Q: The target is a 4-fold beta flower domain-containing protein from the Bacteroidota/Chlorobiota group.

Target sequence: MSRYEIRGQELYDQHRRKIATTRGQAIYDSENQRVAFIRGDDLFDTEERRMATLRGSDIYDAESIKVGSLSDVQDAIKGAAVGVMDVALWYCFVR

Starting minibinder: MSLERRRRERRFRRAMTDAWFEEYRKYLRARDEAGGKSKELKQRFREAVRRARRRLRRKYLDQ

A model of the two together, with the target as the first chain:
């Protein structure tokens, strides 16, 4: 059983407590603070520094080191699809 | 400010972002294991971030 779940624009932990939400391209923590955003295939911090990128099914950090794959995201998060927002939630809160 | 100093400052800021999310993920796991929010766990997270900031400042900026 996955410890995390995406329902709509919300990410939940294994106790069904909300740990993140998304709105448009922006990502908010459980205290509703904007902590990141996506643009294209990239994940950025709030100062617009790239933290990760999705290339095909592979996920790279800012130094181009592979840190995971879409399989890792989907294994860790019930309801995750194959989009960069799914990757972003995994990168920020789950991995 | 020299170009080398600016490069070290950029590296510091990037490392600081990485540390923040690493500590936040640790906090989220601890909160999940504890069964909910805790002022003590949030304070530990804040302290861990402050310690990481001091360490990274020494590594990149105090040279």
């Amino acid at each position: 059983m996955s410890r995390y779940e995406i329902r709509g624009q919300e990410l939940y932990d294994q106790h069904r407590r909300k740990i993140a939400t998304t709105r448009g391209q922006a990502i908010y923590d459980s205290e509703n603070q904007r902590v990141a955003f996506i643009r294209g295939d990239d994940l950025f911090d709030t100062e617009e520094r790239r933290m990760a990128t999705l290339r095909g099914s592979d996920i790279y950090d800012a130094e181009s080191i592979k840190v995971g794959s879409l399989s890792d995201v989907q294994d860790a998060i019930k309801g995750a699809a194959v989009g960069v927002m799914d990757v972003a939630l995994w990168y920020c809160f789950v991995r | 400010m020299s170009l080398e100093r600016r490069r070290r400052e950029r590296r510091f800021r990037r490392a600081m972002t990485d540390a923040w999310f690493e500590e936040y993920r640790k906090y989220l796991r601890a909160r999940d294991e504890a069964g909910g929010k805790s002022k003590e766990l949030k304070q530990r997270f804040r302290e861990a971030v402050r310690r990481a900031r001091r360490r990274l400042r020494r590594k990149y900026l105090d040279q």

A: All structures and binding outcomes here are computational estimates, and none has been measured.

Q: What does R13K do in the binder's first helix?

A: It is expected to leave affinity about the same. The binder's Arg13 rests against the target's Arg49, bringing like charges close. Lysine keeps the packing without that close approach, but it is still positive, which may be why little changes. The starting design stays.

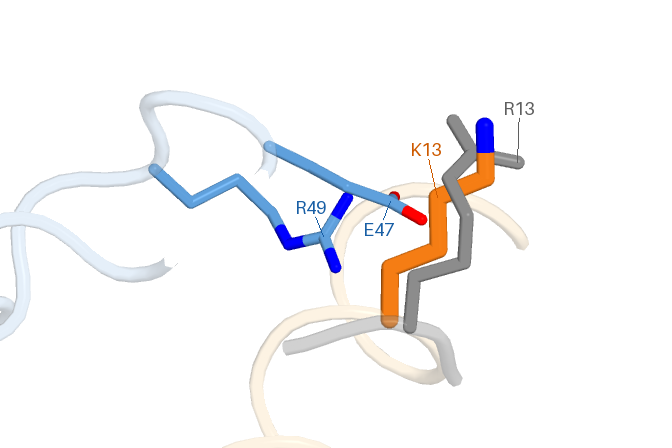
R13K near target Glu47 and Arg49, with the old side chain gray, the new one orange and target residues blue. The close-ups each come from a single predicted structure, whose polar contacts are dashed; the discussion ignores those that don't recur across predictions.

Q: And D18E, on the same helix?

A: This mutant is more likely to bind, by the model. Asp18 has no stable partner, whereas Glu18 forms a hydrogen bond with the target's Tyr91 and a salt bridge with its Arg95. The extra methylene probably brings the carboxylate within reach. This becomes the best design so far.

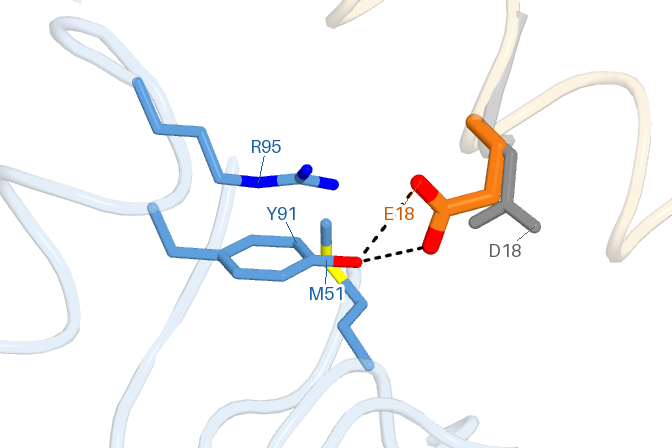
D18E beside target Met51, Tyr91 and Arg95.

Q: What if R14D and R25W are added, both in the first helix?

A: The pair is expected to reduce affinity sharply. Beforehand, the binder's Arg14 hydrogen-bonds to the backbone of target Arg50. Its Arg25 does the same with target Tyr91 and Cys92, while lying against Cys92, Phe93 and Arg95. The mutant has no reliably predicted placement, and the two effects cannot be separated. Neither mutation is kept.

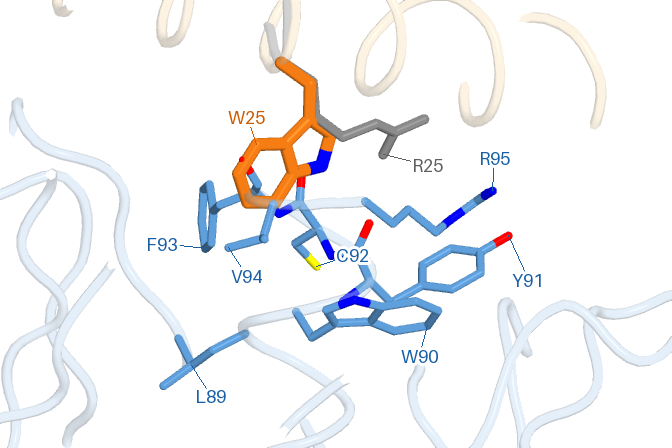
R25W laid onto the earlier design's pose, with target Leu89 through Arg95.

Q: How does R25E fare alone?

A: By the model, it is far less likely to bind, and it is dropped. Arg25 sits near the target's positive Arg95, so an acid might seem suitable, yet no convincing complex emerges. Glutamate is shorter and cannot donate hydrogen bonds to backbone carbonyls, which may outweigh any charge benefit.

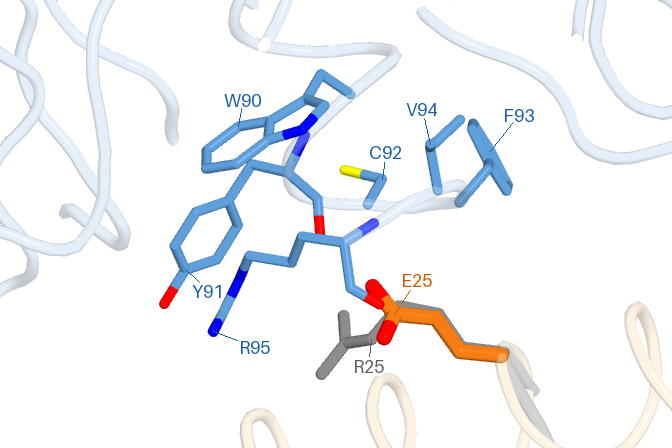
R25E superimposed on the earlier pose, among target Trp90 through Arg95.

Q: What about R25I?

A: It is expected to reduce affinity greatly, so Arg25 stays. The binder's placement becomes uncertain. Isoleucine is hydrophobic, like the target's Phe93, but its short, branched side chain presumably replaces neither arginine's reach nor its hydrogen bonds.

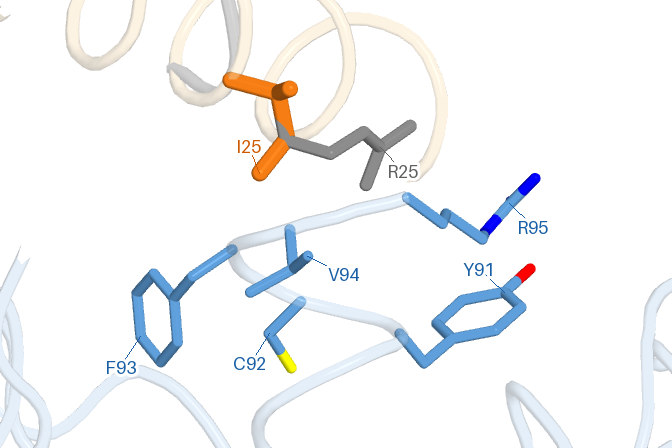
R25I set onto the earlier pose, near target Tyr91 through Arg95.

Q: And R25Y?

A: The model makes binding much less likely and gives no dependable arrangement. Tyrosine can both pack and donate a hydrogen bond, but its rigid ring probably cannot follow arginine's path to the target backbone. It is not retained.

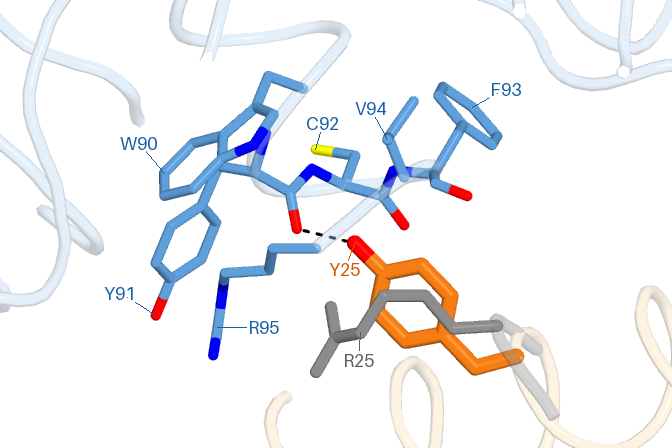
R25Y with target Trp90 through Arg95.

Q: What happens with F21K in the first helix and G35N in the following loop?

A: Together they are expected to reduce affinity steeply, and both are discarded. The binder's Phe21 nestles against target Val35, Met51 and Cys92, while its Gly35 backbone hydrogen-bonds to target Arg17. The mutant's contacts cannot be trusted. A charge in that hydrophobic patch could be costly, as could losing glycine's flexibility.

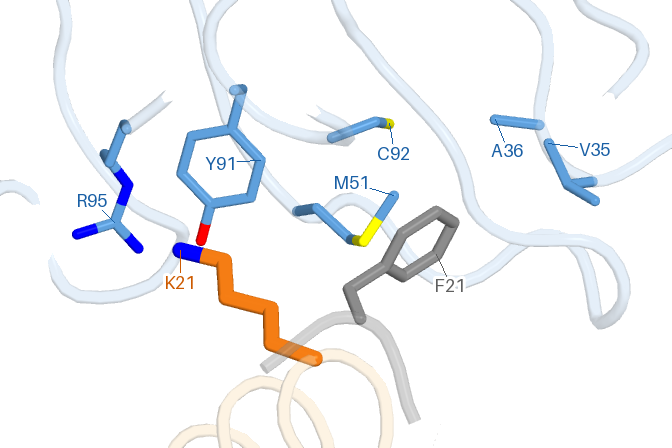
F21K among target residues including Val35, Met51 and Cys92.

Q: What does D32A do, late in the first helix?

A: It is expected to enhance affinity. Asp32 hydrogen-bonds to the target's Gln14 and His15 but sits near its negative Asp13. Alanine only grazes target Asp13, His15 and Arg17, so relief from repulsion seems to outweigh the lost bonds. D32A joins D18E in the best design so far.

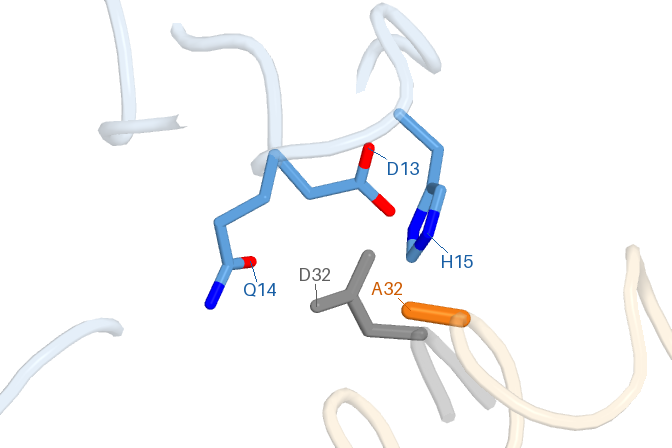
D32A next to target Asp13, Gln14 and His15.

Q: Suppose those positions change again, with E18I and A32G?

A: That mutant is far less likely to bind, by the model. Ile18 loses glutamate's links to target Tyr91 and Arg95, while Gly32 gains a backbone hydrogen bond to target His15. The lost links, glycine's tendency to loosen a helix, or both could be responsible. Glu18 and Ala32 remain.

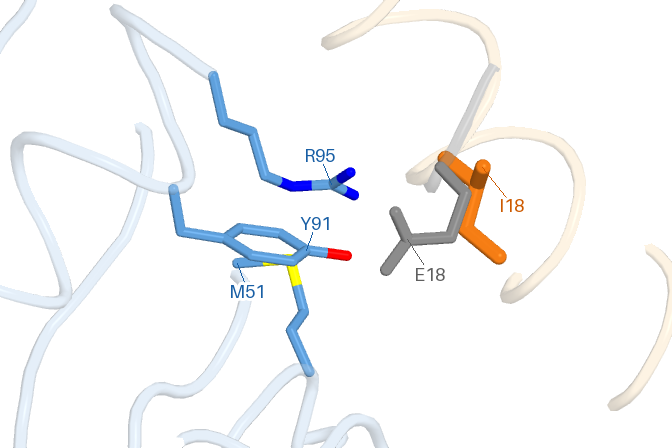
E18I beside target Met51, Tyr91 and Arg95.

Q: How about R13K with Y24K, also in the first helix?

A: The combination is expected to enhance affinity, and both mutations enter the best design so far. Lys13 still rests on target Arg49. Lys24 preserves tyrosine's packing against target Asp29 and Phe93 and adds a salt bridge to Asp29. Elsewhere, the binder's Ala32 gains a backbone hydrogen bond to target His15, and its Arg31 loses a hydrogen bond to target Ser30. Since R13K alone changed little earlier, the salt bridge is a plausible explanation, though Y24K is not seen alone.

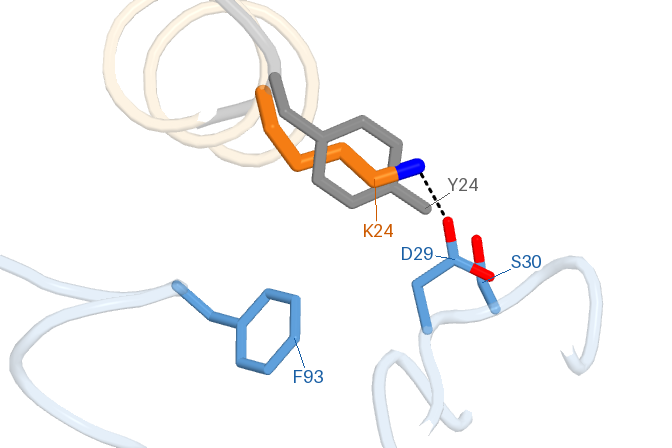
Y24K with target Asp29, Ser30 and Phe93.

Q: What follows from R14L?

A: By the model, binding is about as likely as before. Leucine gives up the hydrogen bond to the backbone of target Arg50 and leans on target Arg49 instead, apparently an even trade. Arg14 is kept.

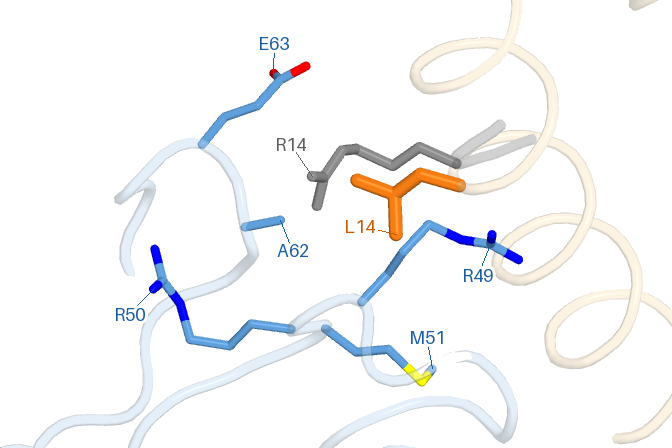
R14L near target Arg49, Arg50, Met51, Ala62 and Glu63.

Q: And R31E, toward the end of the first helix?

A: This is expected to reduce affinity greatly and is not adopted. In the best design so far, Arg31 forms a salt bridge with target Asp13, despite lying near target Arg17. Glu31 finds no lasting partner, and the binder shifts, losing the contact of its Leu28 with target Phe93 and of its Ala32 with target His15. Repulsion from Asp13 may drive the shift.

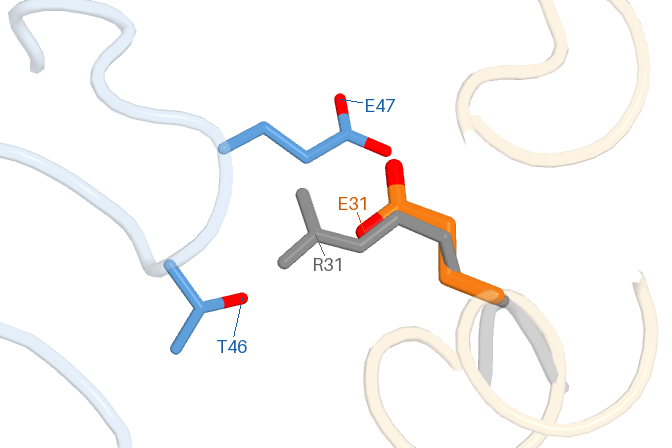
R31E with the old binder laid onto the new pose, near target Thr46 and Glu47.

Q: What does R14F do?

A: It leaves the design less likely to bind, by the model, so Arg14 stays. Phenylalanine trades the bond to the target's Arg50 backbone for packing against its Arg49 and Ala62, and the binder's Lys13 loses contact with Arg49. Because leucine is tolerated, the bulky ring seems a likelier cause than the missing bond.

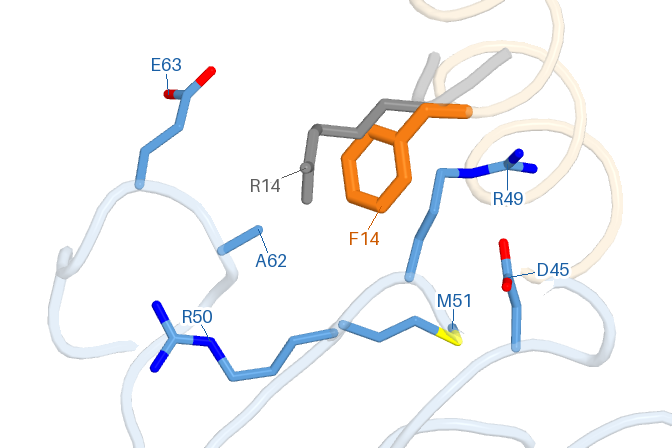
R14F among target residues including Arg49, Arg50 and Ala62.

Q: What about R14L together with K37P in the binder's loop?

A: They are expected to reduce affinity severely, and neither is carried forward. No trustworthy complex is predicted. R14L alone is neutral, which points to the proline. Lys37 only brushes target Arg17, so lost contact explains little, and proline may instead distort the loop.

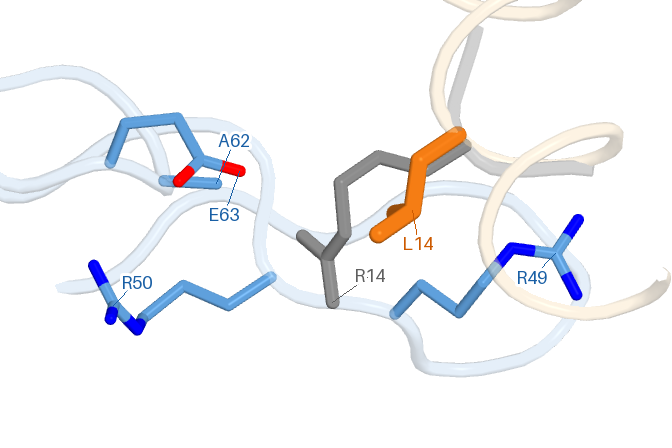
R14L overlaid on the earlier pose, with target Arg49, Arg50, Ala62 and Glu63.

Q: How does F21I fare?

A: Binding is much less likely, by the model, and the mutation is dropped. The binder has no clear placement. Isoleucine is hydrophobic, but probably too short to span the target's Val35, Met51 and Cys92 as the phenyl ring does.

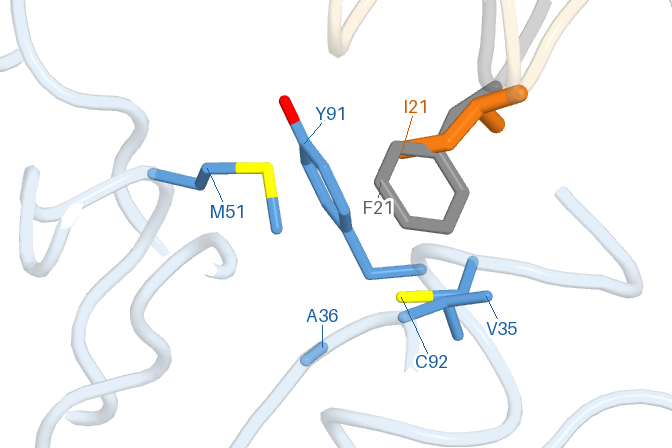
F21I with target Val35, Ala36, Met51, Tyr91 and Cys92.

Q: And F21Y?

A: This too is expected to reduce affinity sharply, with no reliable bound structure. Tyrosine adds only a hydroxyl, which suggests that the hydrophobic patch lacks either room or a polar partner for it. Phe21 remains.

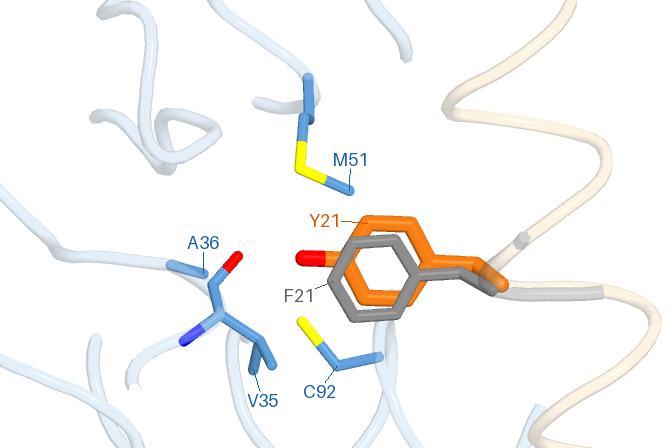
F21Y placed on the earlier pose, beside target Val35, Ala36, Met51 and Cys92.

Q: What if R14L is paired with T17S, a helical turn away?

A: Affinity is expected to stay roughly level. Leu14 again swaps the backbone bond for contact with target Arg49. Ser17 keeps threonine's hydrogen bond and packing with target Asp45 but loses contact with target Met51, so threonine's methyl appears dispensable here. The best design so far is unchanged.

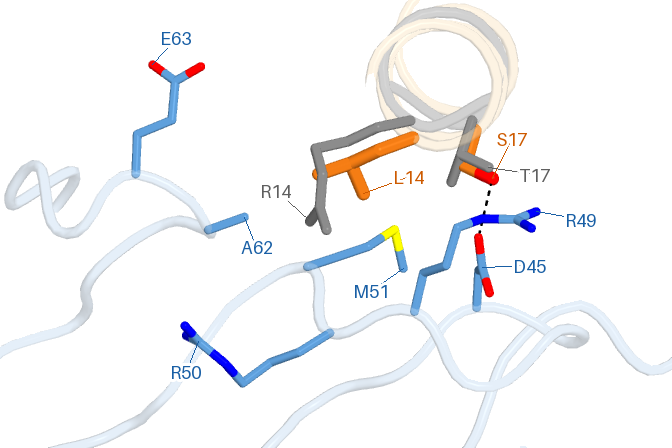
R14L and T17S near target residues including Asp45, Arg49 and Met51.

Q: What about K37P with R44Q, in the second helix?

A: By the model, this mutant is far less likely to bind, and it is set aside. Pro37 loses lysine's faint contact with target Arg17, and binder position 44 has no consistent target contact before or after. The contacts do not explain the drop. Both mutants containing Pro37 fare poorly, hinting at loop strain, but R44Q may contribute.

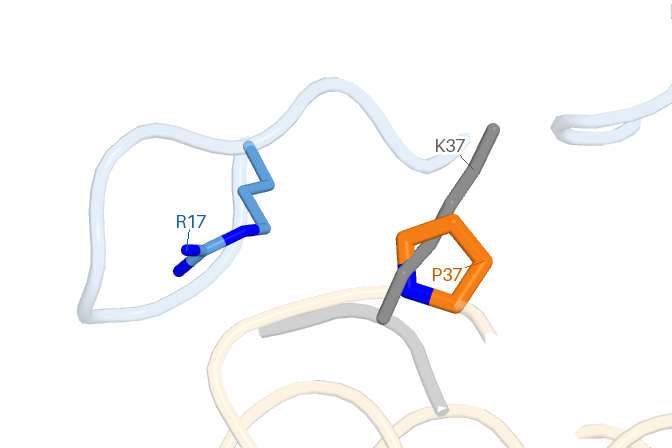
K37P beside target Arg17.

Q: Which design is best overall?

A: The one carrying R13K, D18E, Y24K and D32A. By the model, it is far more likely to bind than the start, and its interface is confidently predicted.

Its sequence is: MSLERRRRERRFKRAMTEAWFEEKRKYLRARAEAGGKSKELKQRFREAVRRARRRLRRKYLDQ

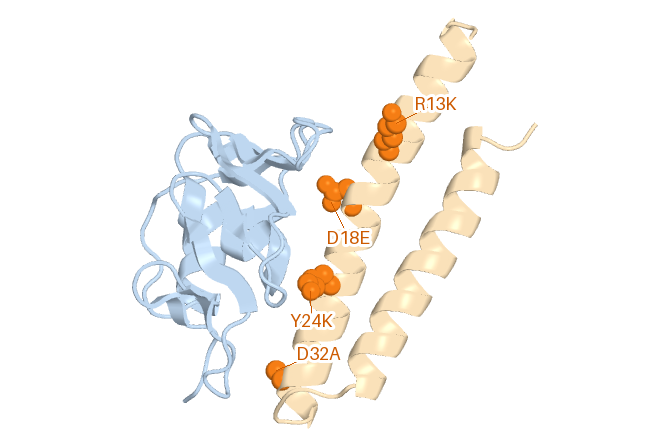
The whole final complex, with the target pale blue, the binder pale orange and side chains that differ from the start as orange spheres.

Q: What does this target want from a binder?

A: The predictions favor a helical face built around Phe21 and Arg25, where no tested replacement is tolerated. Position 21 suits a plain aromatic ring against target Val35, Met51 and Cys92. Position 25 suits a long hydrogen-bond donor that reaches the backbone of target Tyr91. The binder's Trp20 and Leu28 extend the packing, though neither is varied.

Around that center, the predictions favor matched charges: Glu18 for target Arg95, Lys24 for target Asp29 and Arg31 for target Asp13, with a small, neutral alanine at binder position 32. There is more latitude at 13 (lysine or arginine), 14 (arginine or leucine) and 17 (threonine or, alongside Leu14, serine). The predictions argue against acids near target Asp13, a bulky ring at binder position 14 and, probably, proline at position 37 in the binder's loop.